# Mutating an antibody Fv against a Paludibacterium peptidase-domain protein

The target was the peptidase S24/S26A/S26B/S26C domain-containing protein of *Paludibacterium denitrificans*.

Target sequence: MERPSLRLIPRATLTIAERLWAKRHGYKKESLFSIVASGDSMEPTIPNGASLIVHRQQEIANGKVHVICRGNECYVKRLYKQMDGSVTIHSDNEKLYREINAKPDDPDTLHVVGLVVSVSFNI

Starting Fv, numbered sequentially along each chain: VH: QVQLVQSGAEVKKPGASVKVSCKASGYTLEYYSHSWVRQAPGQGIEWMGWILLFFRISNYAQKVQGRVTMTTDRSTSTAYMDLRSLRSDDTAVYYCAREGDDSDPDIGGRNSFDVWGQGTTVTVSS VL: DVVMTQSPLSLPVTLGQPASISCRSSQSLLRSDGYNALNWFQQRPGQSPRRLIYKASNRSSGVPDRFSGSGSGTDFTLKISRVEAEDVGFYYCMQDVQDPYTFGGGTKVEIK

Co-folded model of the target and the binder:
């Protein structure tokens, strides 16, 4: 039985630390946003409640963690590009979540919102 | 108080365009998906599309694809629907509505249209 | 596109009596997360729609408990346990399982 996918809680403002991180790595402030991950679909990589910095981009970085949306529902997942143009949507919590394959001609539009470039969380 | 207030009625000729506004209050507009729907006189309700500003994504119904643009203005907390190349069958009441907020942070999935604007009548006649 | 079929199209009712409206979808509305993506809206004469029910059976805030939703998969029902004069108007089901969102054709409830 599939568990609910990890949900995203938007946060409007980068912390001071996140802004300094972005400047140090050459990112423009307007190309980044921050979100809080809610759920366990990307454990152990992203724990529940982790703060994520996301770089806005439509290009898939193969094997990396992205923010995506199917319709207007948005998730954090690992993406793999396939040679036939399809995209494998992978949850790092493999025991509880199944992979999904998004095909280029699927009626459900896959929106790639951005690349997760930083994960931080309280211990 | 969560509220959506739309712009006033419009009368247009075929070939013109109309831009309907939907001002949001009581919440942060960019964090919610907003849809536009329309209801022709004596007819049912037809979905036109949604926009989610925070992630800069949108999707439009095929029937209006290419003629519609949905935007939001964060600074004025206002969503807009611009429909171009108007035809007589675009005569309808246009509503904005937002993605539902049932105040339960554990509830996932869609629960659309918990708040509606009052509607904007657009009449297209030659 | 998911086709939504409502019945009846017109529902004359007696004040104080129950009413029932059926909605059927051309494909299952049951999501992988276990929720049915089916909503019910009320549109009183001259007003914008308001949501009564979401996720098939959840009442929206401020909706009287005489309204209830039930069903799963492709068959859904809206019930009004005791119809009041203020319940006159149109009722619509809507699926949000996938884009495009689609509505049923509506049911006109009127006092006979």
């Amino acid at each position: 039985m599939e568990r609910p996918s990890l949900r995203l809680i938007p946060r409007a403002t980068l912390t001071i630390a996140e802004r300094l991180w972005a400047k140090r790595h050459g990112y423009k402030k307007e190309s980044l946003f921050s979100i809080v991950a809610s759920g366990d679909s990307m454990e152990p990589t992203i724990p529940n409640g982790a703060s994520l910095i996301v770089h806005r981009q439509q290009e898939i970085a193969n094997g990396k963690v992205h923010v995506i949306c199917r319709g207007n529902e948005c998730y954090v997942k690992r993406l793999y590009k396939q040679m036939d143009g399809s995209v494998t949507i992978h949850s790092d919590n493999e025991k509880l979540y199944r992979e999904i394959n998004a095909k280029p001609d699927d009626p459900d539009t896959l929106h790639v919102v951005g690349l997760v470039v930083s994960v931080s969380f309280n211990i | 108080q969560v509220q959506l207030v739309q712009s006033g009625a419009e009368v247009k000729k075929p070939g013109a365009s109309v831009k309907v506004s939907c001002k949001a209050s009581g919440y942060t507009l960019e964090y919610y998906s907003h849809s536009w729907v329309r209801q022709a006189p004596g007819q049912g309700i037809e979905w036109m599309g949604w926009i989610l500003l925070f992630f800069r994504i949108s999707n439009y119904a095929q029937k209006v694809q290419g003629r519609v643009t949905m935007t939001t203005d964060r600074s004025t907390s206002t969503a807009y629907m611009d429909l171009r190349s108007l035809r007589s069958d675009d005569t309808a009441v246009y509503y904005c509505a937002r993605e539902g907020d049932d105040s339960d942070p554990d509830i996932g999935g869609r629960n659309s249209f918990d708040v509606w604007g009052q509607g904007t009548t657009v009449t297209v006649s030659s | 596109d998911v086709v939504m079929t409502q019945s009846p199209l017109s529902l004359p009712v007696t004040l104080g009596q129950p009413a029932s409206i059926s909605c059927r979808s051309s494909q299952s509305l049951l999501r992988s997360d276990g929720y049915n993506a089916l909503n019910w809206f009320q549109q009183r004469p001259g007003q914008s729609p308001r949501r009564l029910i979401y996720k098939a059976s959840n009442r929206s805030s401020g909706v009287p408990d005489r309204f209830s939703g039930s069903g799963s998969g492709t068959d859904f029902t809206l019930k009004i346990s005791r119809v009041e004069a203020e319940d006159v108007g149109f009722y619509y089901c809507m699926q949000d399982v996938q884009d495009p969102y689609t509505f049923g054709g509506g049911t006109k409830v009127e006092i006979k």

Every structure and outcome here reflects a computed view of the interface, not a laboratory measurement.

## 1. VH E99M

Consider VH E99M, in CDR-H3, which was predicted to improve binding. The glutamate had no lasting contact, whereas methionine packed against target loop residue N72, suggesting that a flexible, uncharged side chain fitted better. VH D106 and I107 gained contacts with target R7 and P10, respectively, while VH Y31 let go of target A12 and VH S33 lost its hydrogen bond to target N72. This mutant became the baseline.

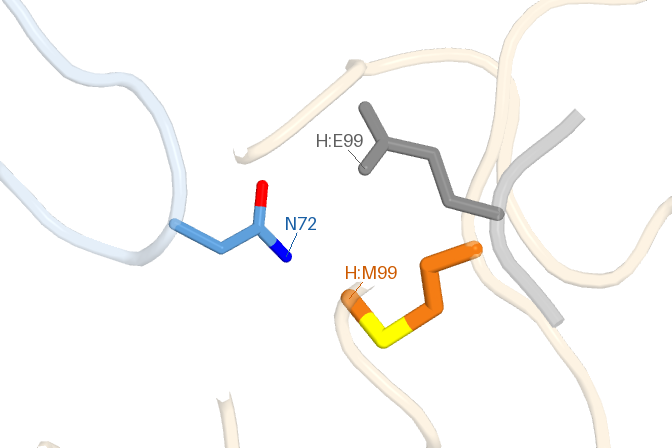
VH E99M beside target N72, with the old side chain gray, the new one orange and target residues blue. Each close-up shows one of several predicted models, with close polar atoms joined by dashes; the description keeps to bonds found in a majority of the models.

## 2. VH G109Q

When VH G109Q was introduced, the predicted verdict for binding was no real change. This CDR-H3 position went from grazing target N72 to hydrogen-bonding with it through backbone, without evident benefit. Glycine stayed.

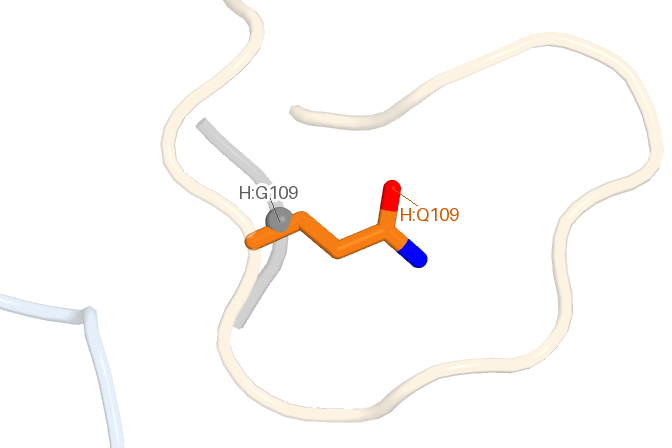
VH G109Q, with no target residue near enough to draw.

## 3. VH I107D

The VH I107D substitution greatly reduced predicted affinity and was discarded. Isoleucine in CDR-H3 had rested on target P10; aspartate found no steady partner, and the Fv docked differently. A charged group probably could not replace nonpolar packing against the proline ring.

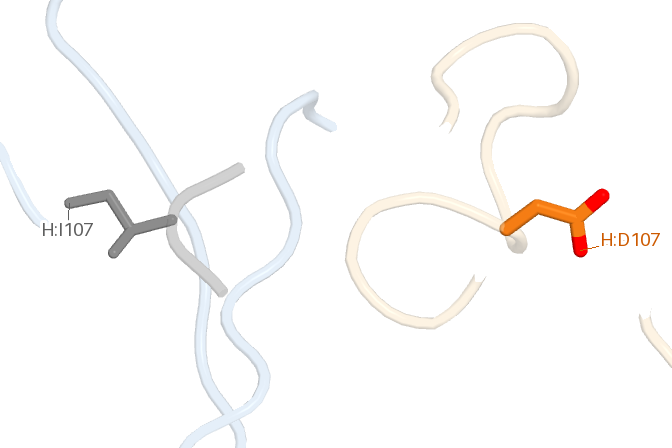
VH I107D, with the old binder overlaid on the new pose and no target residue near enough to draw.

## 4. VH F55L + VH I57M

Once the binder acquired VH F55L + VH I57M, the modelled complex was far less stable. In CDR-H2, F55 had contacted target L8, F33, V67, C69, C74 and V113, and I57 had met target C69 and H111. The mutant could not be placed reliably and was dropped. This largely hydrophobic strand surface may demand particular shapes, although neither mutation could be blamed alone.

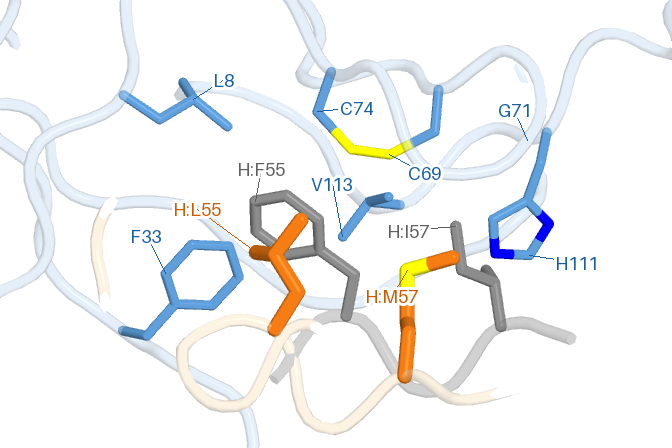
VH F55L + VH I57M among target L8, F33, C69, G71, C74, H111 and V113.

## 5. VH S33F

Carrying VH S33F, the Fv was predicted to bind more strongly than the baseline. The CDR-H1 serine had only brushed target N72, while phenylalanine lay against target N72 and C74, plausibly filling spare room. VH W50 lost its contact with target N72. The mutation was carried forward.

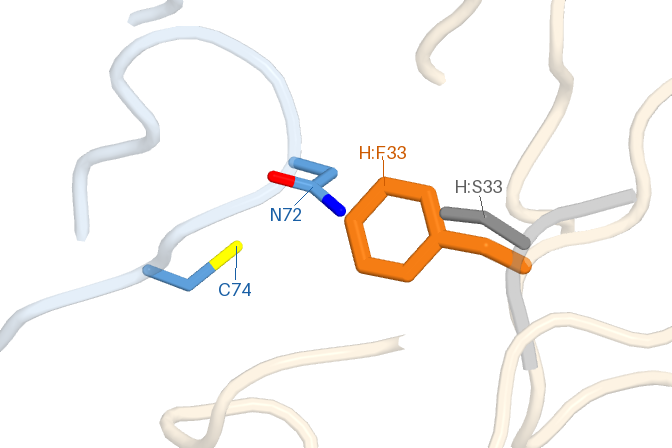
VH S33F with target N72 and C74.

## 6. VH F54W + VL Y101L

Consider VH F54W + VL Y101L, which sharply worsened predicted binding. In CDR-H2, F54 had packed against target P10, F33 and I35 and made a backbone hydrogen bond to target R56. In CDR-L3, Y101 had touched and hydrogen-bonded to target N72. No trustworthy arrangement emerged, and the pair was rejected. Tryptophan's bulk, the missing tyrosine or both may have been responsible.

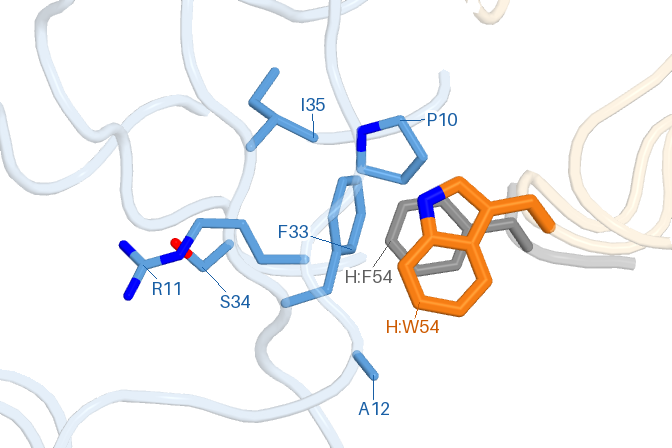
VH F54W with target P10, R11, A12, F33, S34 and I35.

## 7. VH D106V + VL D99E

With VH D106V + VL D99E introduced, the computed verdict for binding was improvement. Valine in CDR-H3 still leaned on target R7 but gave up aspartate's salt bridge to it and hydrogen bond to the target L8 backbone. In CDR-L3, glutamate kept both the backbone hydrogen bond to target D108 and the proximity of like charges. These contacts did not explain the gain. Both mutations entered the baseline.

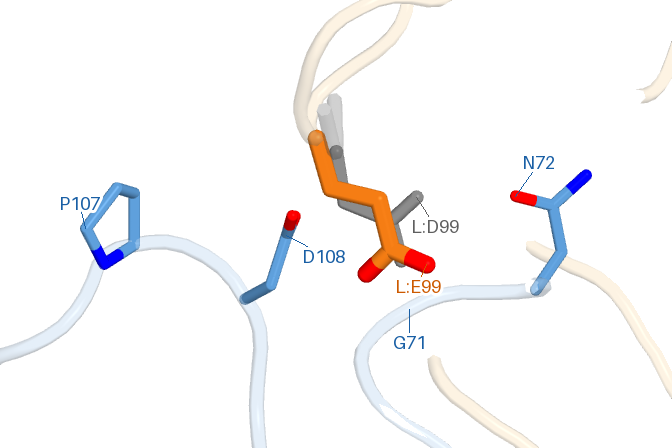
VL D99E with target G71, N72, P107 and D108.

## 8. VH I57F

The VH I57F substitution cut predicted affinity severely, so isoleucine remained. The ring kept contact with target H111 and V113 but lost C69, and nearby VH F55 lost target L8. A new salt bridge between VH D104 and target R7 did not compensate. The larger side chain may have unseated CDR-H2.

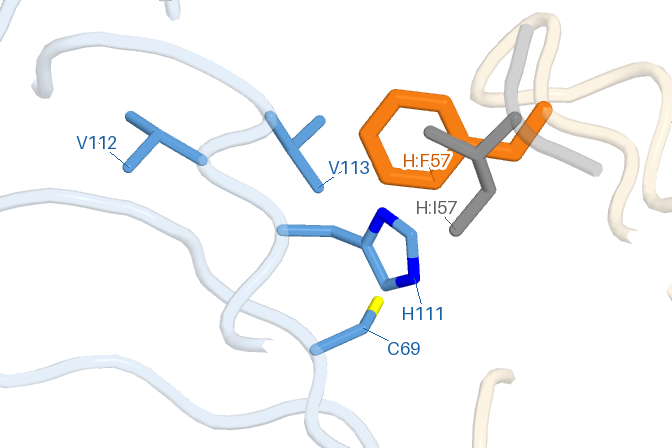
VH I57F with target C69, H111, V112 and V113.

## 9. VH F113M

After the binder acquired VH F113M, the modelled complex was about as stable as before. Neither side chain at this CDR-H3 position engaged the target consistently, and the baseline stood.

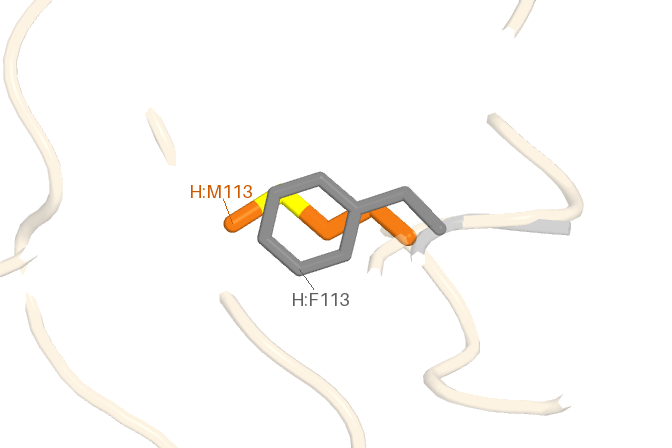
VH F113M, with no target residue within drawing range.

## 10. VH D104E + VH N111D

Carrying VH D104E + VH N111D, both in CDR-H3, the Fv was expected to bind much like the baseline. Position 104 had no persistent contact either way. Position 111 lost its packing and hydrogen bond with target N72, which suggested that they were dispensable. Neither mutation was kept.

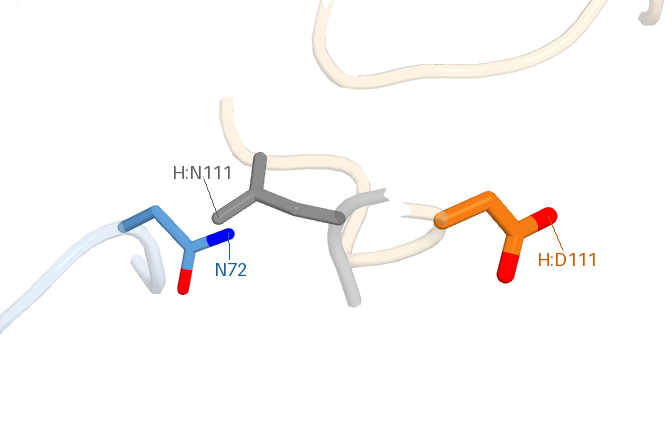
VH N111D beside target N72.

## 11. VH Y31G

Consider VH Y31G, which worsened predicted binding and was set aside. The CDR-H1 tyrosine had lain against target P10, and glycine had no side chain to offer. As with VH I107D, uncovering the proline appeared costly, though a more flexible loop could also have contributed.

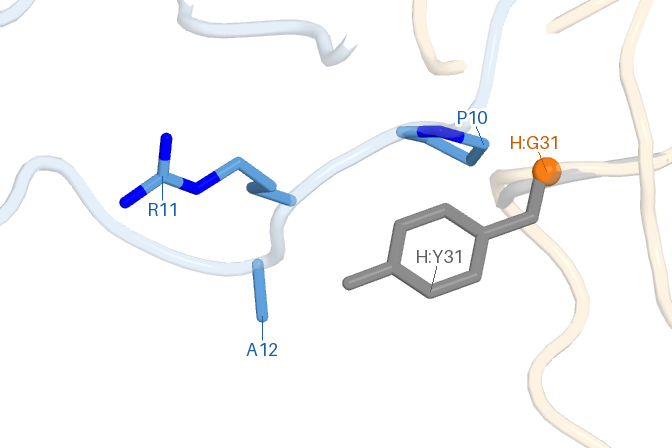
VH Y31G with target P10, R11 and A12.

## 12. VH D102G + VH N111D

When VH D102G + VH N111D was introduced, predicted binding was essentially unchanged. CDR-H3 position 102 lacked a steady partner before and after, while D111 held target N72 only by a backbone hydrogen bond. The VH asparagine again seemed optional, but the baseline was retained.

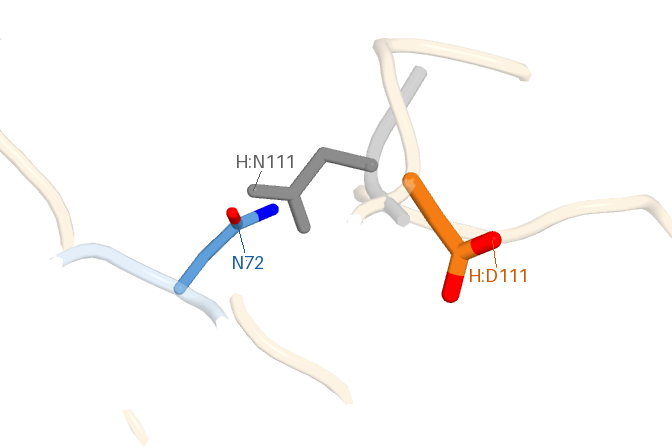
VH N111D next to target N72.

## 13. VH S58A

The VH S58A substitution was neutral for predicted affinity and was not adopted. Both residues merely skimmed target H111 from CDR-H2, so the hydroxyl probably contributed little.

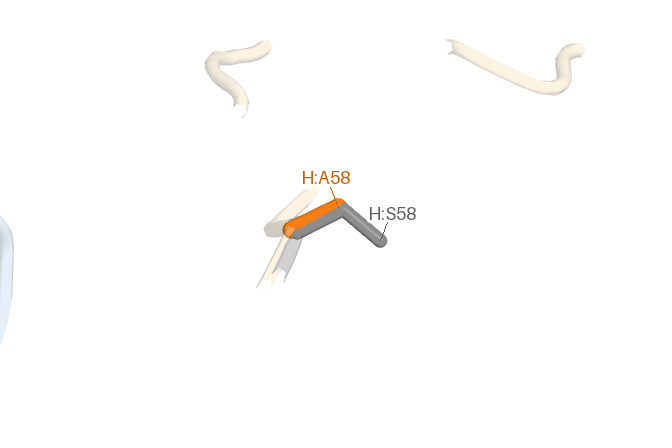
VH S58A, with no target residue close enough to show.

## 14. VH F55Y

Once the binder acquired VH F55Y, the modelled complex was less stable. Tyrosine preserved most of the ring's packing but lost target L8, while VL Y101 gained a hydrogen bond to the target N72 backbone. The added hydroxyl was probably unwelcome in such nonpolar surroundings. Phenylalanine stayed.

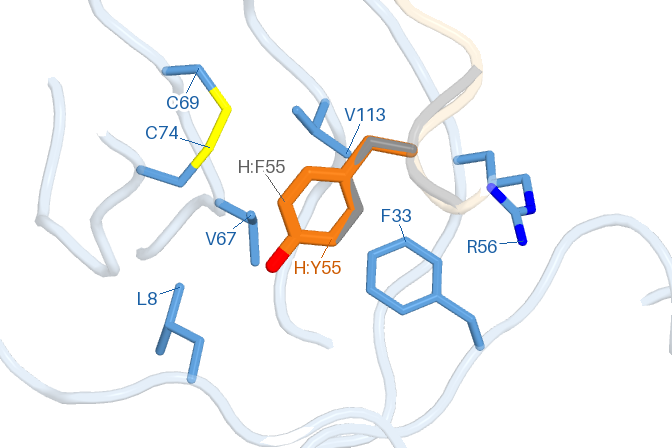
VH F55Y among target L8, F33, R56, V67, C69, C74 and V113.

## 15. VH F113L

Carrying VH F113L, the Fv was predicted to bind about as well as the baseline, which was kept. Like phenylalanine and methionine, leucine formed no lasting target contact.

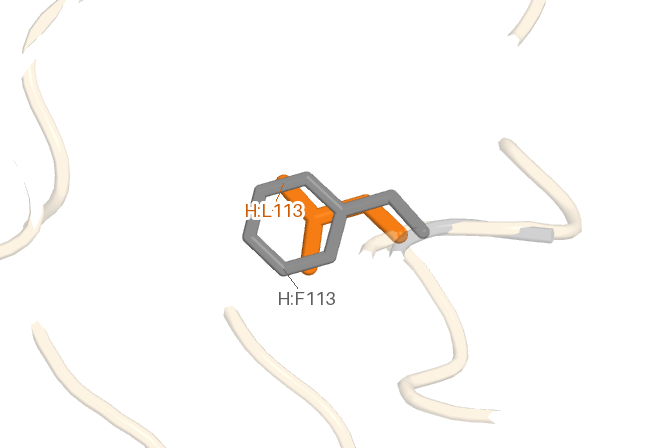
VH F113L, with no target residue near enough to appear.

## 16. VH I107Y

Consider VH I107Y, which weakened predicted binding and was rejected. Isoleucine had packed against target P10 and shared a backbone-to-backbone hydrogen bond with target L8. Tyrosine only grazed target L6, R7, L8 and C74. Together with the aspartate result, this suggested a need for a compact hydrophobic residue. A new hydrogen bond from VL S32 to target E2 did not offset the loss.

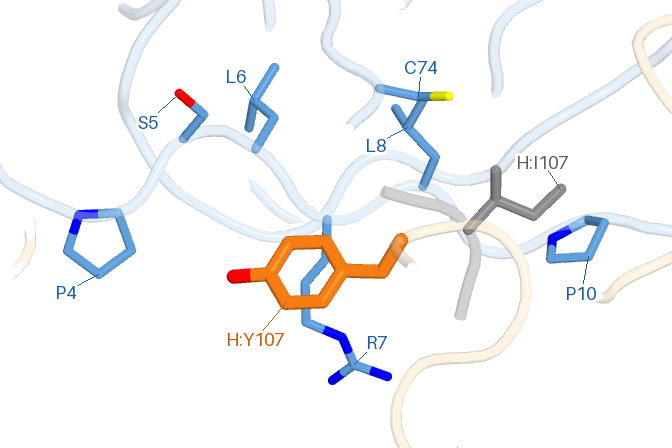
VH I107Y with target P4, S5, L6, R7, L8, P10 and C74.

## 17. VL Y101Q

With VL Y101Q introduced, the computed verdict for binding was little change, and tyrosine stayed. Glutamine lost the hydrogen bond to target N72, while VL E99 gained packing against target G71. That bond was apparently minor or replaceable.

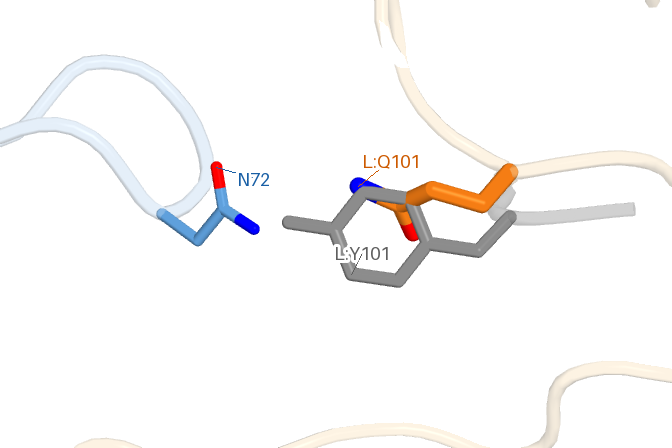
VL Y101Q beside target N72.

## The final design and what the predictions favored

The best design combined VH S33F + VH E99M + VH D106V + VL D99E. It was predicted to bind far better than the starting Fv, with a confidently modelled interface.

Final sequence: VH: QVQLVQSGAEVKKPGASVKVSCKASGYTLEYYFHSWVRQAPGQGIEWMGWILLFFRISNYAQKVQGRVTMTTDRSTSTAYMDLRSLRSDDTAVYYCARMGDDSDPVIGGRNSFDVWGQGTTVTVSS VL: DVVMTQSPLSLPVTLGQPASISCRSSQSLLRSDGYNALNWFQQRPGQSPRRLIYKASNRSSGVPDRFSGSGSGTDFTLKISRVEAEDVGFYYCMQDVQEPYTFGGGTKVEIK

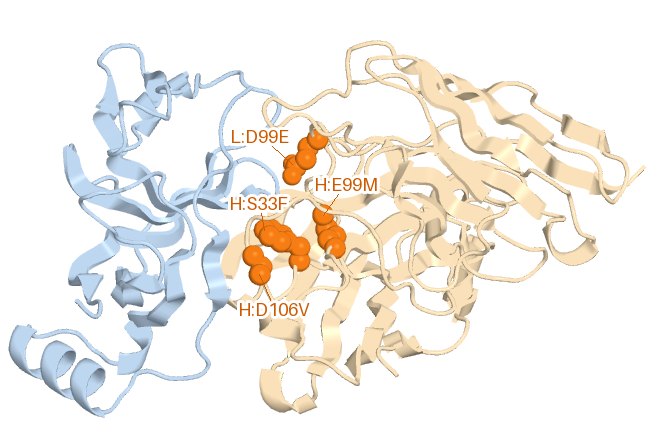
The whole final complex, with the target pale blue, the binder pale orange and side chains differing from the start as orange spheres.

The predictions favored closely fitted hydrophobic side chains on the target's strands: phenylalanine at VH 55 and isoleucine at VH 57 around target C69 and V113, with VH Y31, F54 and I107 covering target P10. Around target N72, they rewarded added packing from an aromatic ring at VH 33 and methionine at VH 99. Valine at VH 106 and glutamate at VL 99 were favored together, their separate effects unknown.

Individual hydrogen bonds to target N72 seemed to matter less, and the tested changes at VH 58, 102, 104 and 113 were tolerated. The salt bridge from VL R31 to target E73 persisted but was never tested.

The predictions argued against a hydroxyl on the VH 55 ring, aromatic bulk at VH 57 or 107, negative charge at VH 107 and removal of the VH 31 side chain. They also disfavored the pairs VH F55L + VH I57M and VH F54W + VL Y101L.